# Fitting an antibody to a DUF6508 domain

An arginine on one helix of the target, a DUF6508 domain-containing protein from Bacillota, sits where the starting antibody's heavy and light chains meet. Both chains touch it, and their loops spread over the surface on either side.

Target sequence: MNYSETVQRFIKNVYTFAEQHQELELTRYREILKENGIEGELNDIENLDISNLNVQCVLALIMGVVRAERFCEGAILGSFKSGAILKWLERLKNLDV

Starting antibody variable domains: VH: EVKLLESGGGLVQPGGSQKLSCAASGFTFDKHIMSWVRQAPGKGLEWIGEINAKSGITNYTPSLKDKFIISRDNAKNTLYLQMSKVRSEDTALYYCAREDKPEALYWGQGTTLTVSS VL: DIVMTQAAFSNPVTLGTSASISCRSSKSFGPKDDLLDLYWYLQKPGQSPQLLIYQLSKRASGVPDRFSSSGSGTDFTLRISRVEAEDVGVYYCAQLYIGILTFGGGTKLEIK

Backbone model:
Amino acid sequence: MNYSETVQRFIKNVYTFAEQHQELELTRYREILKENGIEGELNDIENLDISNLNVQCVLALIMGVVRAERFCEGAILGSFKSGAILKWLERLKNLDV
Amino acid sequence: EVKLLESGGGLVQPGGSQKLSCAASGFTFDKHIMSWVRQAPGKGLEWIGEINAKSGITNYTPSLKDKFIISRDNAKNTLYLQMSKVRSEDTALYYCAREDKPEALYWGQGTTLTVSS
Amino acid sequence: DIVMTQAAFSNPVTLGTSASISCRSSKSFGPKDDLLDLYWYLQKPGQSPQLLIYQLSKRASGVPDRFSSSGSGTDFTLRISRVEAEDVGVYYCAQLYIGILTFGGGTKLEIK
């Protein structure tokens, strides 16, 4: 599986999830992040302490990276390489109740 | 000055293949998403698809996905549109376009493809 | 797949008065939807399309402030105050969603 196909599938899966879970209001991801005290450029969030963030907010971080890909090609790959996306996915796994 | 110059149009036989080109200048080509849009005579605009700046990831209008291949050569500042099995309904003016952040498309003048019967 | 619907013709307007051009999307958008990338283009006779509006309501560089755009849900409107002869042409709405751009069918501005 090449990275281009993986990135495309990741993007589609995130948007599909957001449509299936409208109660999470992930189309407002920027406001969700702001309500949780998270502002600034996405490159500043790679080392963010997420231990107290709920499911909605962690998904909003993921949505933010997905949206950034259009403005900065490689944002998703970079967030995988930095470990940020994996850290966020592990937080979601730990919250899965 | 930003310039997009399309070429490769002209008269093509039904069932044939055609490759259109778009020469870009006046901007950093490898930092912009590029698109193709067509307009049949007397009809509206139809977005064909786009291609990312470096990765070559493409997105197409779903109904057109199997007809077109968009590619780019960043060393030559050139965008391409490959068409296969052309039909009379593919007769159109084909526009090359650049995506501007955060704005939308900046358009070329277009090249006309005519598919004879 | 998103479908953008426009009437083929506007209601005819007198020069110097206001015109409204409607666009309807098959996908509903809330008022705070960060994913809504809605555009308006003008194609003057014999010319390539020109950008008027991006991100729902932001005017492109050089576009007069007599052009404005608003909307939510499925309904979006371009308003042109003080219509001038140079405003004649076909107006297209377009929406970008998940890397797919979809144009409406275009609305021709008619002047009485």

Every structure and binding outcome here comes from computation rather than experiment. Antibody residues are labelled heavy or light and numbered sequentially along each chain; unlabelled residues belong to the target. Each trial modifies the incumbent, the best design so far, and is compared with it.

## Trial 1

With heavy serine 55 changed to arginine and light lysine 32 to alanine, predicted affinity falls. Heavy Ser55, in CDR-H2, hydrogen-bonds to Glu73, while light Lys32, in CDR-L1, forms a salt bridge with Glu31. Alanine cannot keep that bridge, and arginine may be too long for the serine's place. The variant has no reliable docking, so these remain inferences.

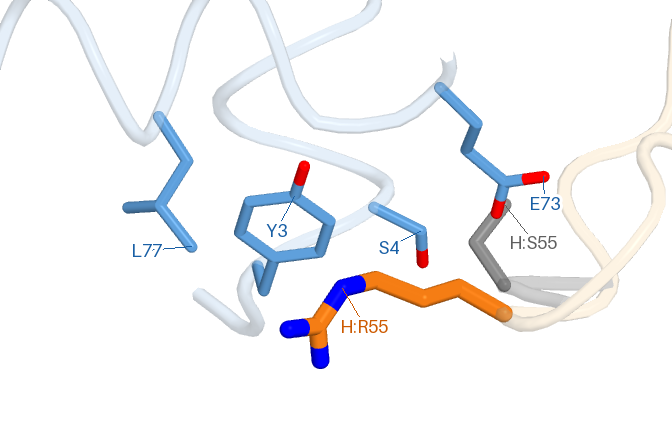
Heavy serine 55 to arginine near Ser4 and Glu73, with the old side chain gray, the new one orange and target residues blue. Throughout, dashed lines are the polar contacts of just the one model drawn; the text counts only contacts that most of the models share.

## Trial 2

Changing heavy glycine 56 to asparagine and light leucine 96 to valine is predicted to be deleterious. Heavy Gly56 only grazes Glu73, and light Leu96, in CDR-L3, rests against Arg70. CDR-H2 may need glycine's flexibility, or valine may fall short of the arginine. The variant's placement is too uncertain to tell.

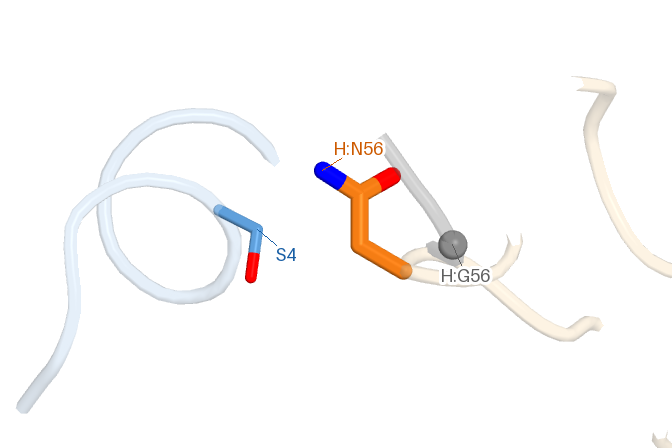
Heavy glycine 56 to asparagine beside Ser4.

## Trial 3

Heavy glutamate 50 becomes aspartate and heavy isoleucine 57 becomes leucine, and the modelled interaction gets weaker. Within CDR-H2, heavy Glu50 pairs with Arg70 and heavy Ile57 lies against Ser4 and Gln8. Both substitutions are conservative, yet no convincing complex emerges. Reach or branching may matter even when charge and hydrophobicity are preserved.

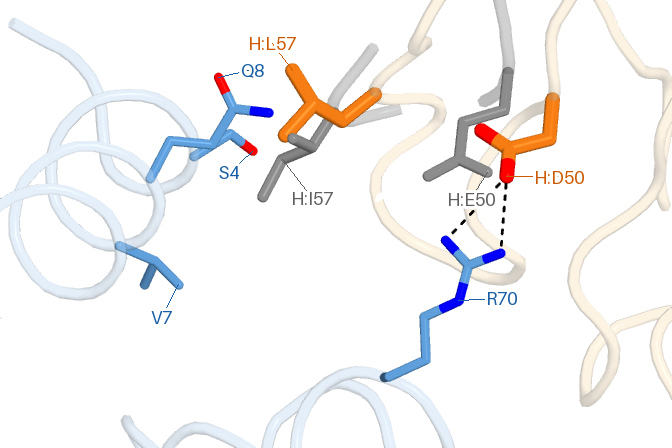
Heavy isoleucine 57 to leucine and glutamate 50 to aspartate, with Ser4, Val7, Gln8 and Arg70.

## Trial 4

Heavy glutamate 50 to glutamine, together with heavy lysine 54 to histidine, is predicted to destabilize the complex. Glutamine keeps the length of heavy Glu50 but loses the charge that attracts Arg70. Heavy Lys54 hydrogen-bonds to Glu73 through its backbone, which histidine could also do. The lost salt bridge is a plausible cause, though the new contacts cannot be trusted.

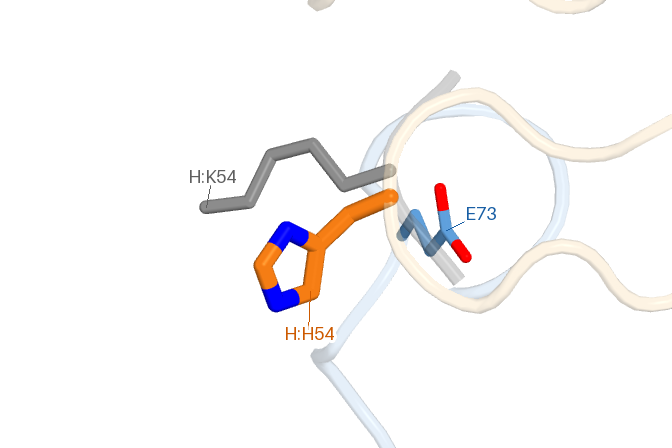
Heavy lysine 54 to histidine near Glu73.

## Trial 5

A variant carrying heavy serine 55 to threonine and heavy glutamate 99 to isoleucine is predicted to bind more weakly. Threonine retains a hydroxyl for Glu73 but adds a methyl group. Isoleucine removes the salt bridge from CDR-H3 to Arg70, which is likely costly. Again the model finds no dependable arrangement, and the starting design stays the incumbent.

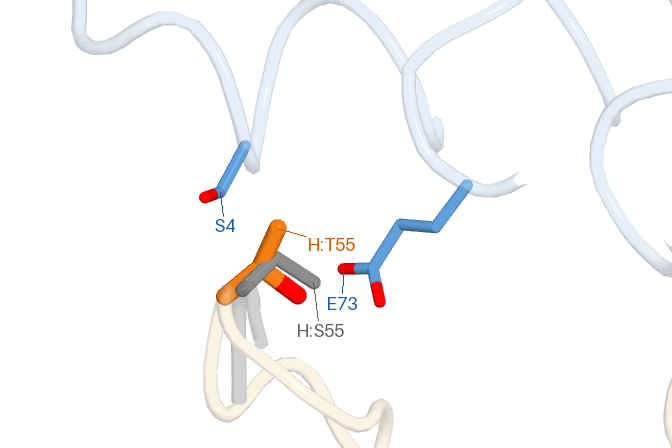
Heavy serine 55 to threonine near Ser4 and Glu73, with the variant laid onto the earlier pose.

## Trial 6

When heavy asparagine 52 becomes histidine and light isoleucine 98 becomes phenylalanine, predicted affinity rises sharply. In CDR-H2, the asparagine leans on Glu73, whereas the histidine merely brushes it and Arg70. In CDR-L3, the isoleucine packs against Tyr15, and the phenylalanine extends that contact to Ala18, Glu19 and Met63.

A broad ring covering this partly nonpolar helical surface is an appealing explanation, although neither substitution is tested alone. Elsewhere, heavy Ile57 trades Ser4 for Val7, and hydrogen bonds appear from the heavy Thr58 backbone to Gln8 and from light Asp33 to Thr27. Both substitutions carry forward.

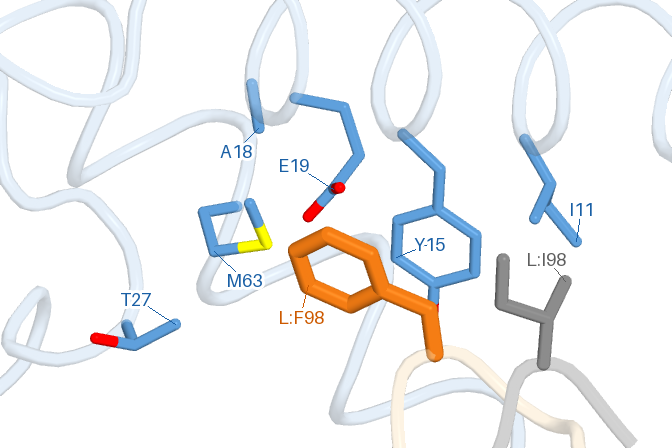
Light isoleucine 98 to phenylalanine among Tyr15, Ala18, Glu19 and Met63.

## Trial 7

Heavy isoleucine 33 to histidine, paired with light aspartate 33 to serine, is predicted to be strongly deleterious. Heavy Ile33, in CDR-H1, gives Arg70 a nonpolar surface to lie on, and light Asp33 hydrogen-bonds to Thr27. A polar ring and a shorter, uncharged side chain could each disrupt these contacts, but the variant cannot be placed with confidence.

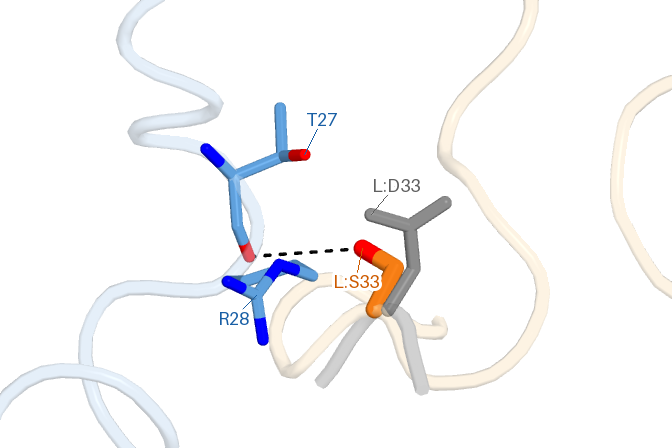
Light aspartate 33 to serine beside Thr27 and Arg28.

## Trial 8

Heavy proline 102 and light glycine 99 both become aspartate, and the modelled interaction gets stronger. Heavy position 102, in CDR-H3, makes no lasting target contact before or after. In CDR-L3, light Gly99 only skims Tyr15 and Arg70, while its replacement packs against the tyrosine and forms a salt bridge with the arginine.

Another carboxylate at Arg70 probably helps, though the heavy substitution could act through loop shape or overall charge. This variant becomes the incumbent.

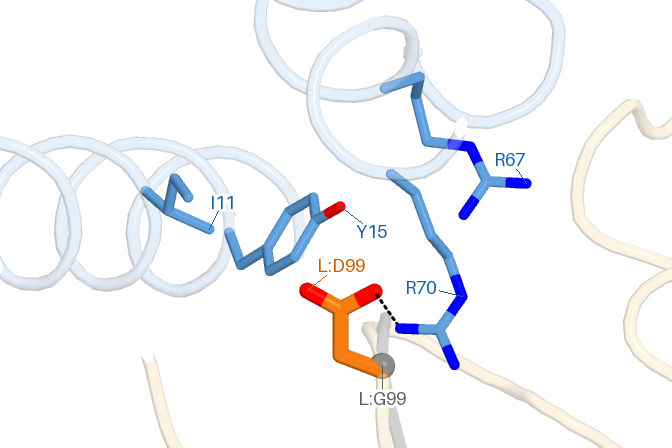
Light glycine 99 to aspartate near Tyr15, Arg67 and Arg70.

## Trial 9

With light tyrosine 97 changed to glutamine and light phenylalanine 98 to valine, predicted affinity falls steeply. The tyrosine's hydrogen bond to Glu19 disappears, and glutamine finds no steady partner. Valine keeps Tyr15 but loses the phenylalanine's contacts with Glu19 and Thr27.

The antibody also shifts: heavy Lys101 meets Phe71, while CDR-H2 loses contacts with Val7 and Gln8. Shrinking both CDR-L3 residues may unseat the wider interface.

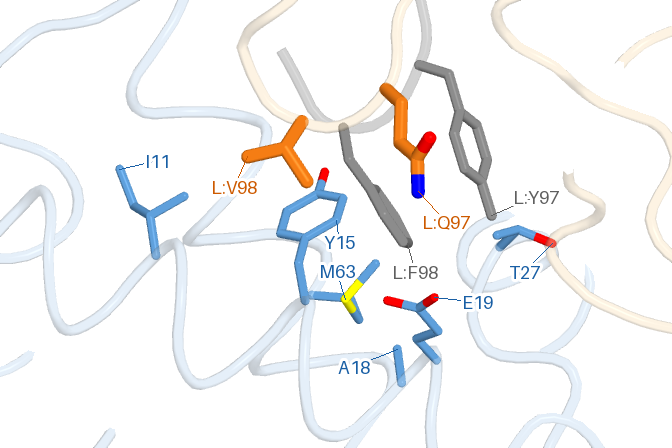
Light phenylalanine 98 to valine and tyrosine 97 to glutamine, with Tyr15, Glu19 and Thr27.

## Trial 10

Changing heavy asparagine 59 to isoleucine and light aspartate 33 to asparagine is predicted to destabilize the complex considerably. Heavy position 59, in CDR-H2, loses its faint contact with Arg70. Light Asn33 gives up the Thr27 hydrogen bond and just brushes Arg28, suggesting that an amide is a poor stand-in for the carboxylate. The heavy Thr58 bond to Gln8 also goes, and new contacts with Phe71, Glu31 and Arg67 apparently fail to compensate.

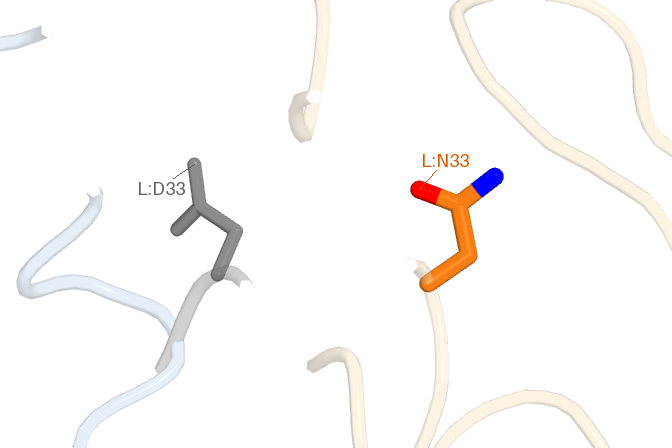
Light aspartate 33 to asparagine, with the old binder laid onto the new pose and no target residue close enough to draw.

## Trial 11

Light lysine 32 becomes arginine and light aspartate 33 becomes leucine, and the design is predicted to bind far more weakly. Arginine preserves the Glu31 salt bridge and adds packing against Arg28 and Glu31. Leucine cannot hydrogen-bond to Thr27 and drops out of contact. That loss is the likelier culprit, despite extra packing nearby and in CDR-H2.

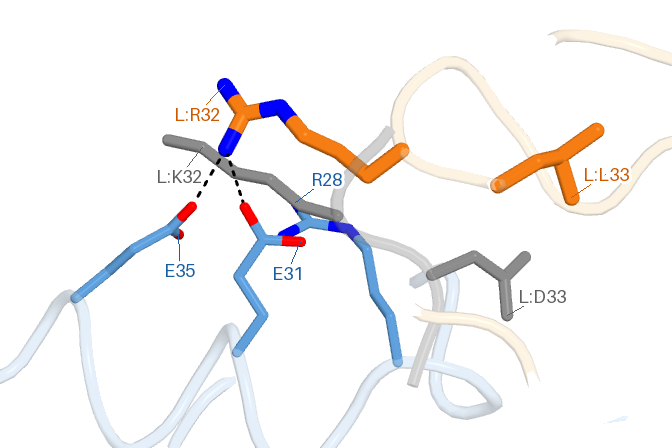
Light lysine 32 to arginine and aspartate 33 to leucine near Arg28 and Glu31, with the old binder laid onto the new pose.

## Trial 12

Heavy histidine 52 to arginine, combined with light leucine 35 to phenylalanine, is predicted to be beneficial. Light Phe35, in CDR-L1, keeps the leucine's partners, Thr27 and Arg67, and may cover them more fully. Light Asp33 now packs against Thr27 too.

Heavy Arg52 turns a glancing contact with Arg70 into packing, despite their like charges. Surrounding carboxylates may offset the repulsion, but the contacts do not clearly explain the gain. Both substitutions join the incumbent.

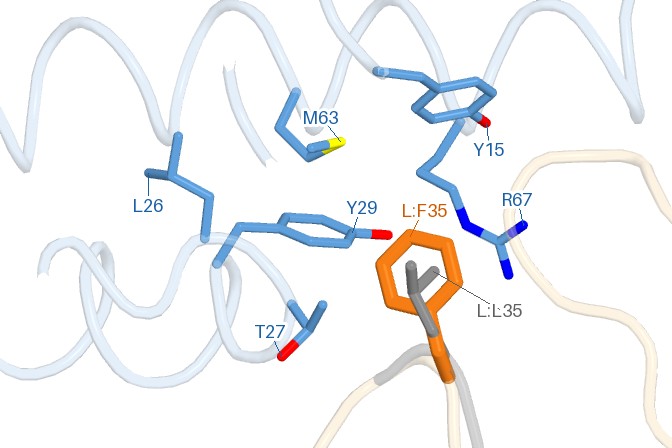
Light leucine 35 to phenylalanine near Tyr15, Thr27 and Arg67.

## Trial 13

Changing heavy arginine 52 to tryptophan and light phenylalanine 98 to leucine is predicted to be neutral. Tryptophan removes the like-charge pairing and spreads across Ile11, Glu69, Arg70 and Glu73. Leucine holds Tyr15 and Glu19 but loses Ala18, Thr27 and Met63. Light Asp99 gains a salt bridge to Arg67, while heavy Ile57 leaves Ser4. Gains and losses may cancel, and the incumbent stays.

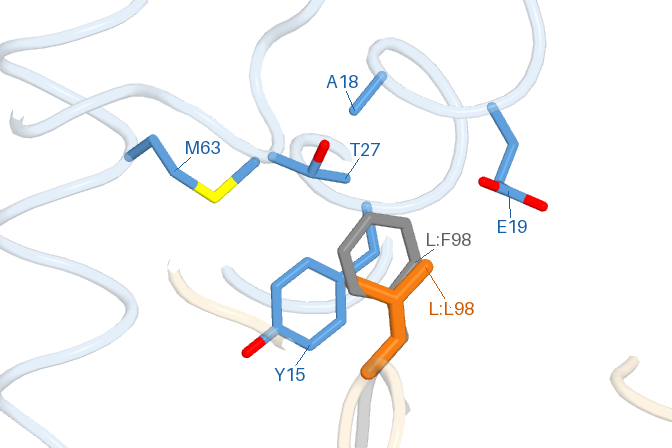
Light phenylalanine 98 to leucine among Tyr15, Ala18, Glu19, Thr27 and Met63.

## Trial 14

Light aspartates 33 and 34 both become glutamate, leaving predicted affinity essentially unchanged. Light Glu33 keeps the Thr27 hydrogen bond and also reaches Arg28. Light Asp34 bonds to the backbone of Thr27, Tyr29 and Arg30 and forms a salt bridge with Arg30; its replacement contacts Glu31 instead.

Other contacts reshuffle, including a new backbone hydrogen bond from light Phe35 to Arg30. CDR-L1 seems to find a comparable fit, and neither substitution is kept.

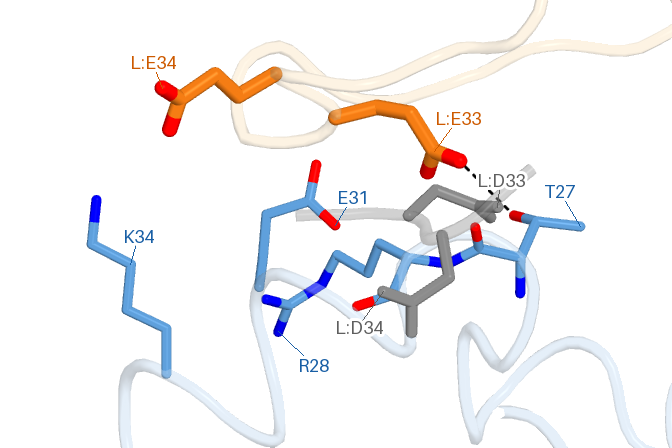
Light aspartates 33 and 34 to glutamate near Thr27, Arg28 and Glu31, with the old binder laid onto the new pose.

## Trial 15

Light lysine 27 and light aspartate 99 both become tyrosine, and the modelled interaction gets weaker. Light position 27, in CDR-L1, is marginal either way, grazing Gln22. Light Tyr99 packs against Tyr15, Arg67 and Arg70 but forfeits the Arg70 salt bridge.

Light Leu96 also loses Arg70, and the hydrogen bonds from light Tyr97 to Glu19 and heavy Thr58 to Gln8 vanish. The ring may crowd a spot better suited to a small acid.

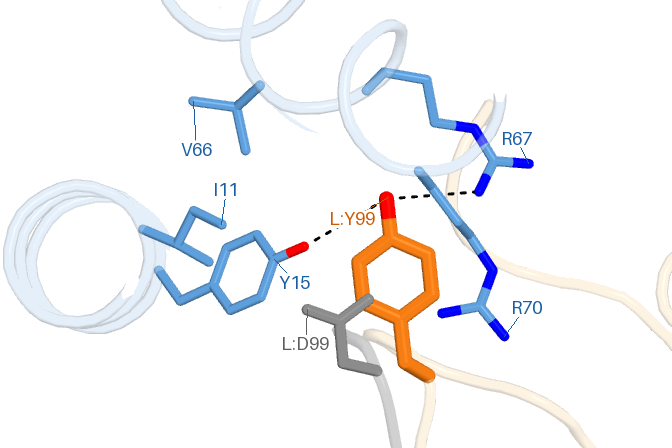
Light aspartate 99 to tyrosine near Tyr15, Arg67 and Arg70.

## The final design

The best design comes from trial 12 and is predicted to bind far more tightly than the start, with a confidently modelled interface. It carries heavy Arg52 and Asp102, plus light Phe35, Phe98 and Asp99.

Final sequences: VH: EVKLLESGGGLVQPGGSQKLSCAASGFTFDKHIMSWVRQAPGKGLEWIGEIRAKSGITNYTPSLKDKFIISRDNAKNTLYLQMSKVRSEDTALYYCAREDKDEALYWGQGTTLTVSS VL: DIVMTQAAFSNPVTLGTSASISCRSSKSFGPKDDFLDLYWYLQKPGQSPQLLIYQLSKRASGVPDRFSSSGSGTDFTLRISRVEAEDVGVYYCAQLYFDILTFGGGTKLEIK

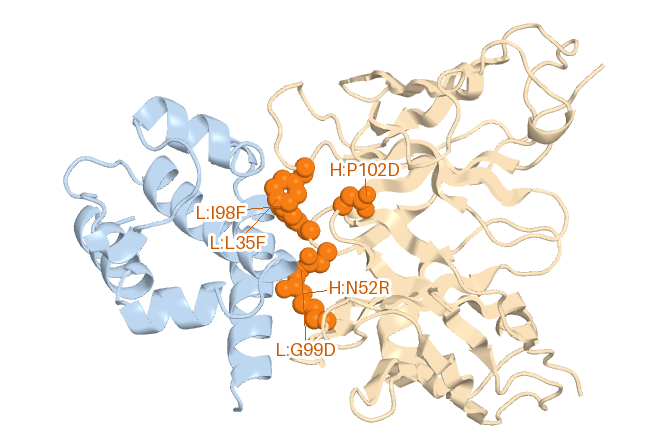
The final complex, with the target pale blue, the binder pale orange and side chains that differ from the start as orange spheres.

## What this target wants

The predictions favor surrounding Arg70 with acids (heavy Glu50, Glu99 and Glu103, and light Asp99) and nonpolar support from heavy Ile33 and light Leu96. Heavy position 52 accommodates a large side chain, arginine or tryptophan.

Around Tyr15 and Glu19, they favor light Tyr97 for hydrogen bonding and a sizeable hydrophobic residue at light 98, with phenylalanine reaching widely. Light Phe35 covers Thr27 and Arg67. Nearby, light 33 appears to need a carboxylate for Thr27, and light 32 a positive charge for Glu31. Heavy Ser55 and Ile57 hold the other flank, at Glu73 and the Ser4 to Gln8 helix.

The models argue against removing acids around Arg70, neutralizing light 33, shrinking light 97 and 98 together, or disturbing heavy 55 to 57. Because every substitution comes with a partner, each single-position preference remains an inference.